Biochemist: This site poses a mixed problem. It offers a greasy patch with a proline in it, an exposed strand edge whose backbone still wants hydrogen-bonding partners, and acidic and basic side chains close by. A binder has to cover the grease, pair with the strand and not strand any charge. The target is the ferrous iron transporter FeoA-like domain-containing protein from Magnetospirillum, and the binder is a designed miniprotein of 88 residues. Everything here, structures and outcomes alike, is computed; nothing has been measured in the laboratory.

Target sequence: MTSLTPDLIQSRRSNQTVRAMPLAQAKIGNVLRVVALRGGGKEIEELAAAGFTPGRLCVVLSLLPGGATLIGLDERRLAIGSNVAAEIWVRLVAG

Starting binder sequence: QRIVELTEEEWEEFQEVNERFFEAIYDEEFGGGRRRRRRYEEFLAFLASNPRALELMLRLFEALIPDEGDEFFEELLDALRYLRRRRQ

Backbone model:
């Protein structure tokens, strides 16, 4: 645990752009790739049926007060409540 | 804990509503207290005069706000429901 190279400093910033995070933490304009849909339930099944599955690209179109997130998925616009958004893991897409 | 899908037309209408909401509620840099209160009341007046915007706001907040959400959002939802009843 003692390799202190310039790469470690750079990887700290780079890791933030590659790390998975809950969708609930995403910000307006983030372009995201779905990593995993955690948990179960009707809402997760509805997302999967709509094509919101691991590997898909989406974009945060807006945030709603109370932690809900509005995303664009292809030509669809899905507003996702905060509890569901916390179960969805995504990562930022580096250009 | 719900999912709501918006059409393109609904999204276009929502963008203005959302802009006004954040200006009225989360404008930290334009002052405090009484200016925020006046902007909040202006936002409610906008919704009262725009039935489609009011209904869209209600649809989203009723479907998406968690059971134990912020007390402010619960009070806002009650105010929106009151406005809808007066406009019928």
């Amino acid at each position: 645990m003692t390799s202190l190279t310039p790469d470690l400093i750079q990887s700290r910033r780079s890791n933030q752009t590659v790390r998975a995070m809950p969708l609930a933490q995403a910000k307006i304009g983030n372009v995201l790739r779905v990593v995993a849909l955690r948990g179960g339930g009707k809402e997760i099944e509805e997302l999967a049926a709509a094509g919101f599955t691991p590997g898909r690209l989406c974009v945060v179109l807006s945030l709603l007060p109370g932690g809900a997130t509005l995303i664009g998925l292809d030509e669809r616009r899905l507003a996702i409540g905060s509890n569901v958004a916390a179960e969805i893991w995504v990562r930022l897409v580096a250009g | 804990q719900r999912i709501v899908e918006l059409t393109e037309e609904e999204w276009e209408e929502f963008q203005e509503v959302n802009e006004r909401f954040f200006e009225a509620i989360y404008d930290e840099e334009f002052g405090g207290g009484r200016r925020r209160r006046r902007r909040y009341e202006e936002f409610l007046a906008f919704l009262a005069s725009n039935p489609r915007a009011l209904e869209l706001m209600l649809r989203l907040f009723e479907a998406l706000i968690p059971d134990e959400g912020d007390e402010f959002f619960e009070e806002l939802l009650d105010a929106l429901r009151y406005l809808r009843r007066r406009r019928q």

How does the starting design sit on the target?

Structural biologist: In the model, the binder's first strand runs along the target's edge strand, with backbone hydrogen bonds from R2 to G81, V4 to A79 and L6 to R77. Binder E5 forms a salt bridge with target R76. Helix 1 lays W11, F14, F21 and F22 over the patch around target L63, L64, P65 and L70, while N18 hydrogen-bonds to S62. Helices 3 and 4 add F61 and F73 against P65.

Biochemist: The first step is I to A at position 3, in the loop before the strand. What happens?

Structural biologist: The variant is expected to be a weaker binder, so the starting design stands. I3 rests on target E43 and L47, whereas the model finds no reliable placement for A3. Alanine's small side chain probably leaves too little greasy surface to cover L47.

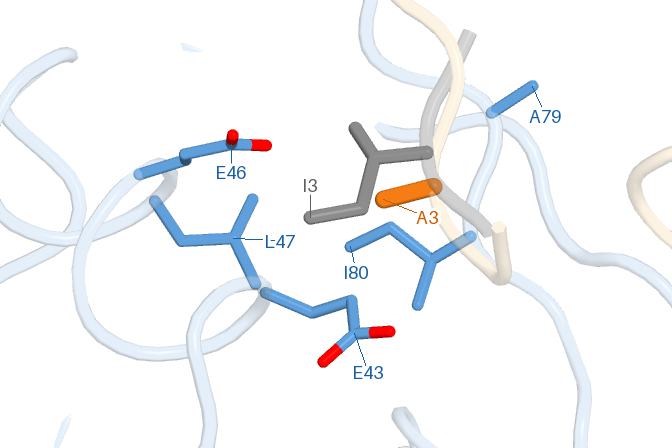
The I3A replacement, with the old side chain in gray, the new one in orange and target residues E43, E46, L47, A79 and I80 in blue. Throughout, dashed lines are the polar contacts of just the one model drawn; some don't hold up in repeat predictions, and the text doesn't count them.

Biochemist: Next, L to Q at position 6, on the strand?

Structural biologist: This too is expected to be a weaker binder. L6 touches target L70 and pairs backbone to backbone with R77; Q6 is not placed with any certainty. A likely reason is that a polar amide is a poor partner for the leucine at 70.

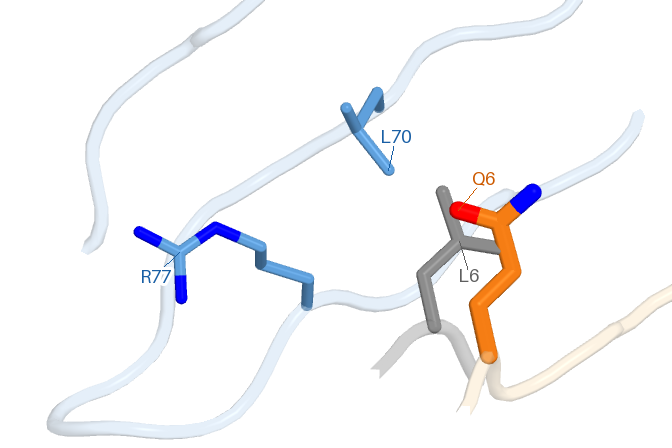
The L6Q replacement beside target residues L70 and R77.

Biochemist: What if position 6 goes from L to D while position 11, on helix 1, goes from W to V?

Structural biologist: Again the prediction is a weaker binder than the starting design. W11 spans target L61, S62, L70 and R77, and neither D6 nor V11 gets a dependable position. An acid facing L70 and a smaller side chain in place of the broad indole could each cost something, but the pair cannot be divided.

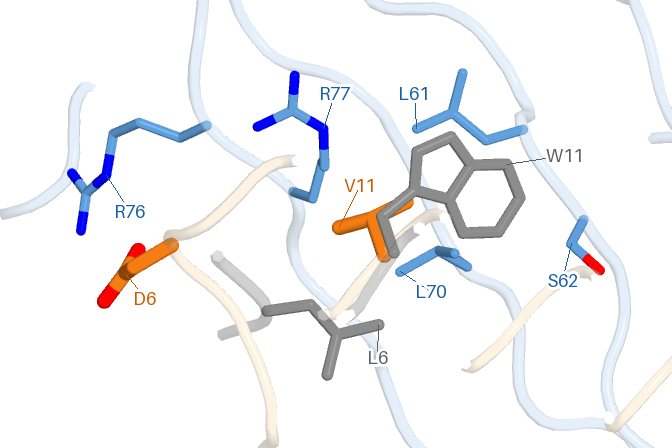
The W11V and L6D replacements, laid onto the earlier design's pose, with target residues L61, S62, L70, R76 and R77.

Biochemist: And F to W at position 14, one helical turn further along?

Structural biologist: A weaker binder is expected here as well. F14 packs against target L64, and the model cannot settle W14. Both side chains are aromatic, so the larger size of tryptophan is the likelier difficulty.

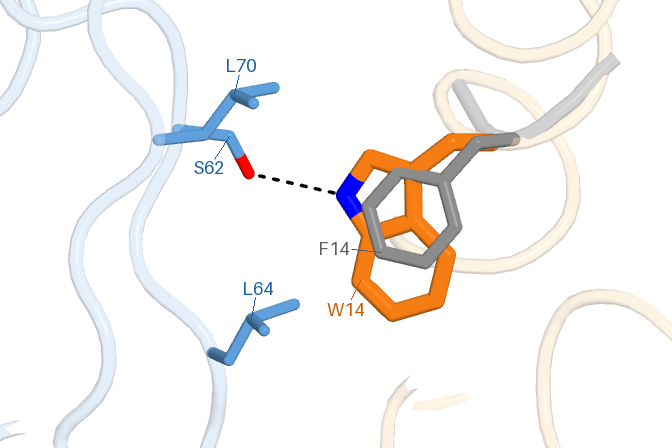
The F14W replacement near target residues S62, L64 and L70.

Biochemist: Now helix 4: F to N at position 73?

Structural biologist: This one is expected to be a much stronger binder, and it becomes the best design so far. The contacts don't really explain why. F73 lies on target P65 and G66, while N73 only grazes G66. Elsewhere F14 picks up P65 and F61 picks up G66, so the neighboring aromatics may be taking over the proline and glycine.

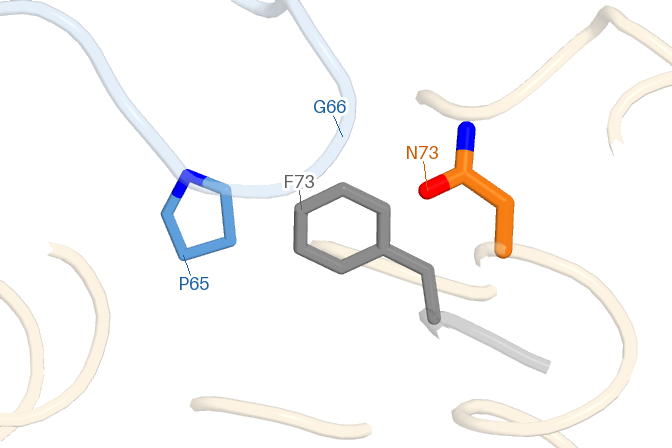
The F73N replacement beside target residues P65 and G66.

Biochemist: With N73 carried forward, take L to I at position 6 together with F to Y at position 22. How does that fare?

Structural biologist: Less well: it is expected to be a weaker binder than the design with N73. I6 keeps its backbone pairing with target R77 but loses a second backbone hydrogen bond to that residue. F22 packs on L63, L64 and P65; Y22 instead hydrogen-bonds through its side chain to the backbone of L64. Trading greasy contact for a polar one may hurt, though the two replacements are not separated.

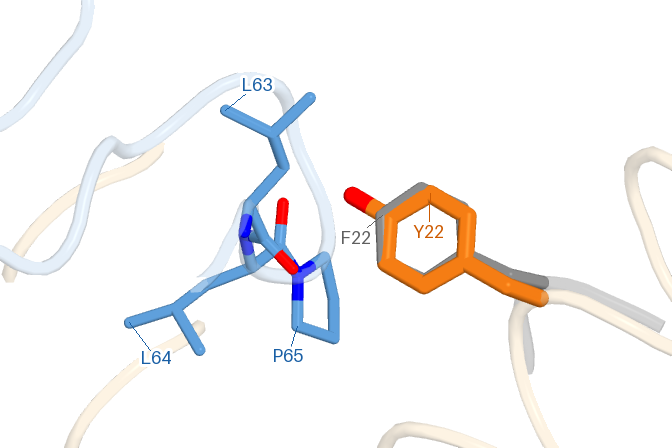
The F22Y replacement with target residues L63, L64 and P65.

Biochemist: Position 3 again, this time I to K?

Structural biologist: The prediction is a much weaker binder. K3 still lies against target L47, as I3 does, but no contact with the nearby acid E43 appears. Placing a charge against a leucine, with no acid to pair with it, is the probable cost.

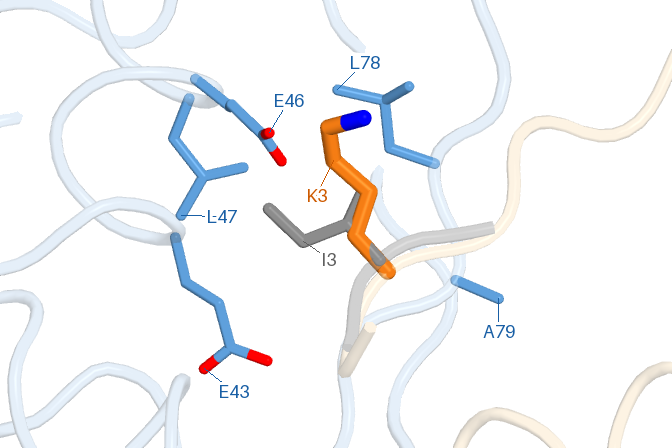
The I3K replacement with target residues E43, E46, L47, L78 and A79.

Biochemist: Then R to N at position 2, just before the strand?

Structural biologist: Much weaker binding is expected, even though N2 looks busier. It keeps the backbone pairing with target G81 and adds a hydrogen bond to E43 and contact with V84. Meanwhile L6 loses a backbone hydrogen bond to R77, F14 lets go of P65 and N18 of L64. The new polar contact apparently doesn't repay those losses.

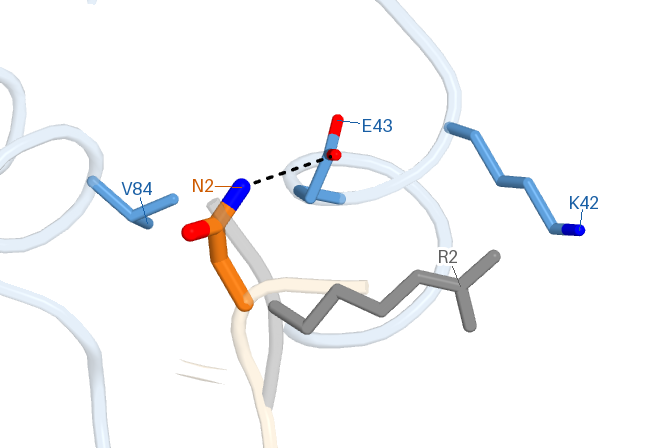
The R2N replacement with target residues K42, E43 and V84.

Biochemist: Two lysines on helix 1 next: E to K at position 8 and N to K at position 18?

Structural biologist: Together they are expected to make a weaker binder. E8 only brushes target R77, and K8 has no lasting contact. N18 hydrogen-bonds to S62 and to the backbone of L63 and rests on L64; K18 merely grazes L61 and S62. Like charges at K8 and R77 may add to the loss of the N18 hydrogen bonds, but the shares are unknown.

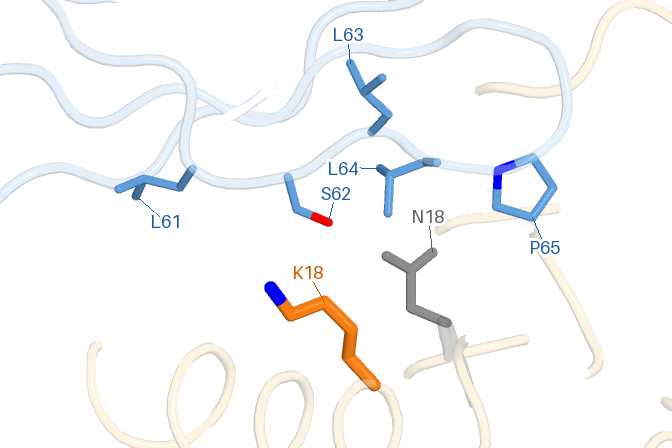
The N18K replacement with target residues L61, S62, L63, L64 and P65.

Biochemist: And F to N at position 21, also on helix 1?

Structural biologist: A weaker binder, by the prediction. F21 packs against target P65, while N21 has no steady contact with the target at all. A polar side chain is a poor substitute for an aromatic ring against proline, which probably accounts for it.

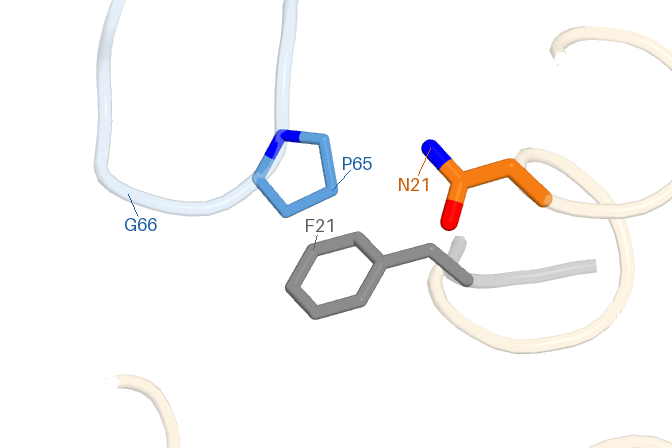
The F21N replacement near target residues P65 and G66.

Biochemist: The next step pairs L to Q at position 6 with N to D at position 18. What comes of it?

Structural biologist: A large loss: the pair is expected to be a much weaker binder. Neither Q6 nor D18 finds a trustworthy position. Q6 was already unfavorable alone in the starting design. D18 replaces a neutral amide with a negative charge, which may disturb the hydrogen bonds to target S62 and L63, but its own share is not isolated.

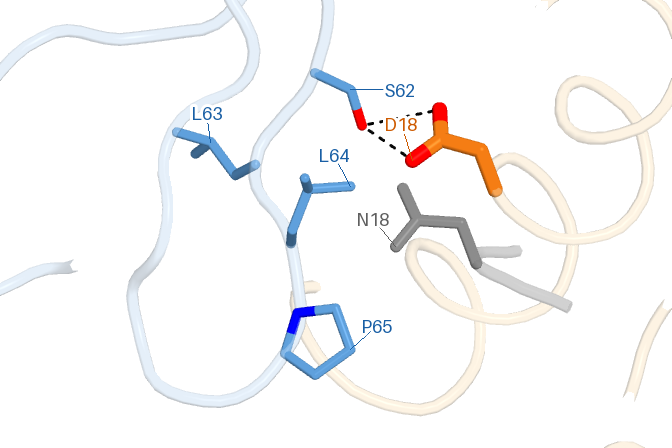
The N18D replacement with target residues S62, L63, L64 and P65.

Biochemist: What about L to F at position 6?

Structural biologist: This is expected to be a stronger binder, so F6 joins N73 in the best design so far. F6 keeps both backbone hydrogen bonds to target R77. Binder L60 gains contact with L64 and P65, while R2 loses its backbone pairing with G81. The added aromatic surface may help, but no new contact by the ring itself shows up to prove it.

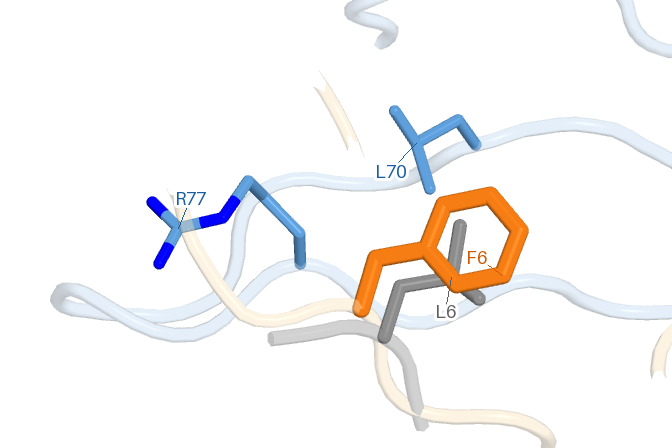
The L6F replacement with target residues L70 and R77.

Biochemist: Moving to helix 3: M to A at position 57?

Structural biologist: Much weaker binding is predicted. M57 packs on target P65, and A57 has no steady contact there. F14 also loses P65, and F61 loses G66. Alanine is probably too short to fill the space beside the proline.

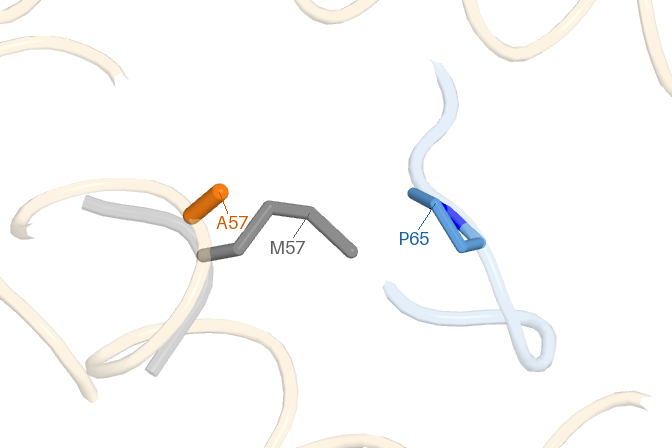
The M57A replacement beside target residue P65.

Biochemist: Now R to V at position 2, with M to I at position 57?

Structural biologist: The pair is expected to be a stronger binder, and both replacements are carried forward. R2 scarcely meets target E46, whereas V2 packs among E43, E46, L47 and V84 and makes a backbone hydrogen bond to E46. I57 keeps the contact with P65. The visible gain is at position 2, where a greasy side chain suits L47 and V84, though the pair was made together.

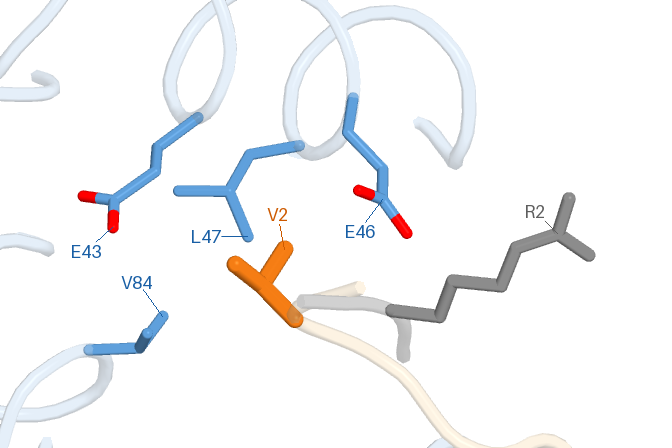
The R2V replacement with target residues E43, E46, L47 and V84.

Biochemist: V to L at position 4, in the middle of the strand pairing?

Structural biologist: That is expected to be a much weaker binder. V4 pairs backbone to backbone with target A79, and L4 has no reliable placement. Both side chains are greasy, so polarity can't be the cause; the difference in size or shape may be.

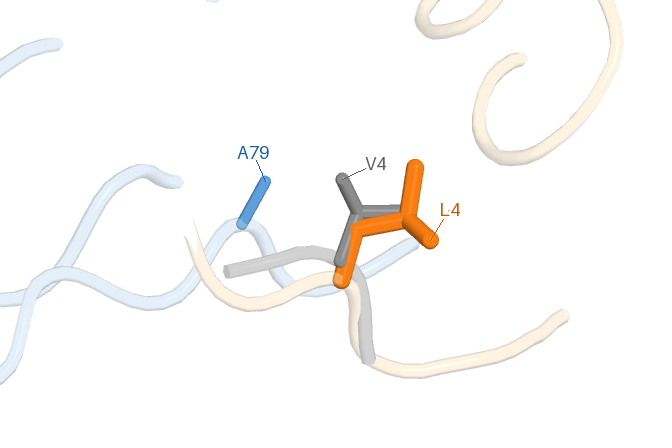
The V4L replacement beside target residue A79.

Biochemist: With two acids nearby, what does V to K at position 2 do?

Structural biologist: It is expected to bind much more weakly than the best design so far. The contacts V2 makes with target E43, E46, L47 and V84 are not replaced by any dependable pose for K2. This comparison keeps I57 in place, so it speaks for valine over lysine at position 2. Attraction to the acids seemingly doesn't make up for the lost greasy contact.

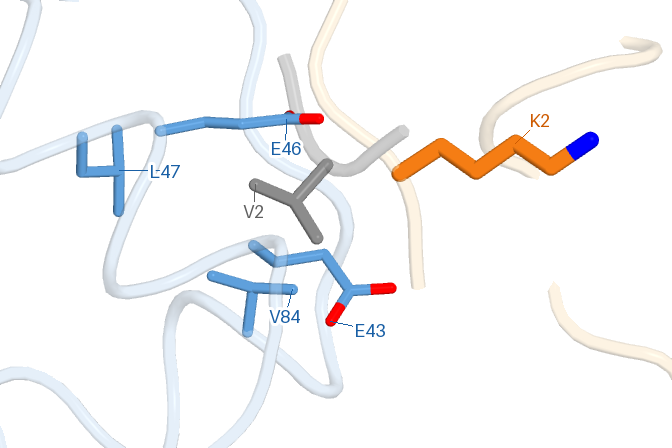
The V2K replacement with target residues E43, E46, L47 and V84.

Biochemist: F to W at position 14 comes up again, now alongside V2, F6, I57 and N73. Does the new setting matter?

Structural biologist: The direction is the same, but the loss is larger: a much weaker binder is expected. F14 now touches both target L64 and P65, and W14 again can't be placed reliably. The bulk of the indole remains the plausible reason.

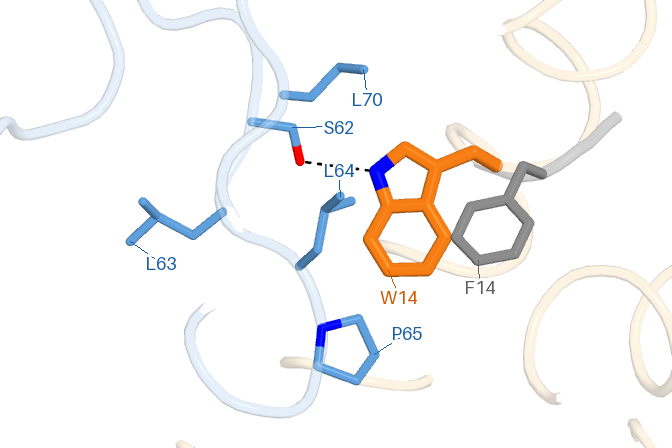
The F14W replacement with target residues S62, L63, L64, P65 and L70.

Biochemist: Next, W to Y at position 11 together with L to F at position 64, on helix 3?

Structural biologist: The combination is expected to be a weaker binder, despite some added contact. F64 reaches target A68 and G81 as well as A79 and I80, and binder E68 gains hydrogen bonds to S82. But Y11 keeps only L70 and R77, losing S62 and L64. The smaller ring at 11 may outweigh the gains, though neither replacement is tested alone.

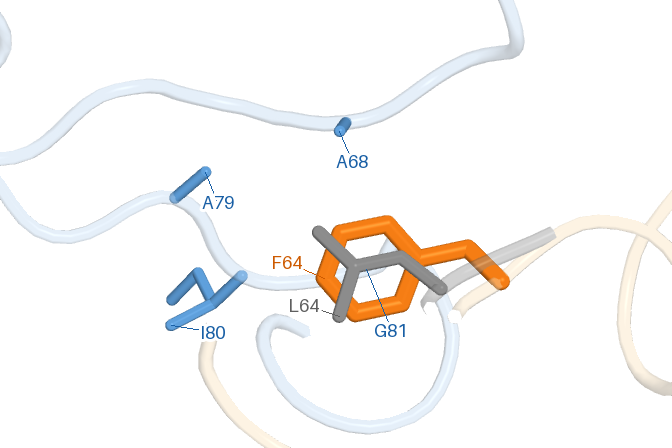
The L64F replacement with target residues A68, A79, I80 and G81.

Biochemist: And F to A at position 14?

Structural biologist: A much weaker binder is the expectation. The ring of F14 covers target L64 and P65, and A14 has no dependable position. Losing most of that greasy surface is the likely cause.

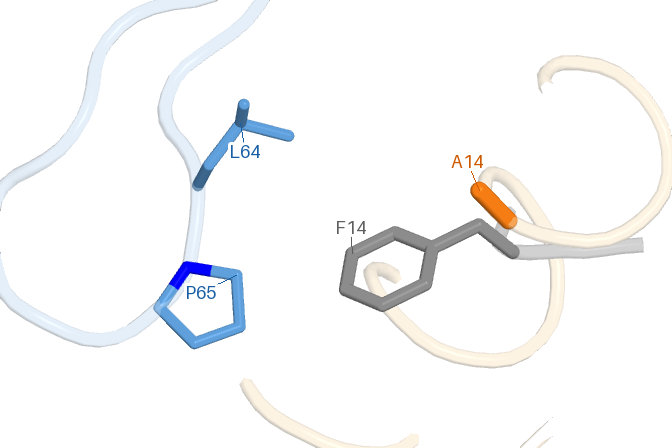
The F14A replacement with target residues L64 and P65.

Biochemist: So which design comes out on top?

Structural biologist: The one carrying R2V, L6F, M57I and F73N. It is expected to be a much stronger binder than the starting design, and its interface is modelled with confidence. In it, the N73 side chain hydrogen-bonds to the backbone of target G66.

Final binder sequence: QVIVEFTEEEWEEFQEVNERFFEAIYDEEFGGGRRRRRRYEEFLAFLASNPRALELILRLFEALIPDEGDEFNEELLDALRYLRRRRQ

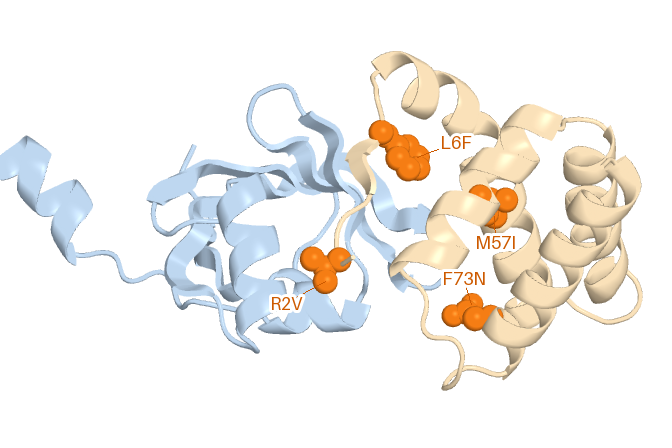
The whole final complex, with the target in pale blue, the binder in pale orange and the side chains that differ from the start as orange spheres.

Biochemist: What, then, does this target want from a binder?

Structural biologist: The predictions favor a strand that pairs with target R77, A79 and nearby residues, flanked by greasy side chains. At position 2 valine suits L47 and V84, while asparagine and lysine each look much worse in their settings. Position 3 wants isoleucine rather than alanine or lysine, and position 4 valine rather than leucine. At position 6 phenylalanine is favored over leucine, and glutamine is not.

On helix 1, position 14 wants phenylalanine exactly: alanine looks too small and tryptophan too large. Position 21 needs an aromatic against P65, not asparagine. W11, N18 and F22 look worth keeping, but they were changed only in pairs, so that advice is softer. On helix 3, position 57 needs more than alanine against P65; isoleucine serves, though its gain is shared with V2. Position 73 is the exception, where asparagine beats phenylalanine.

Biochemist: And what should be avoided?

Structural biologist: Lysine against L47, polar side chains facing L70 or P65, and the assumption that more contacts mean tighter binding. E5, opposite R76, is untested, but its salt bridge is a sensible thing to keep.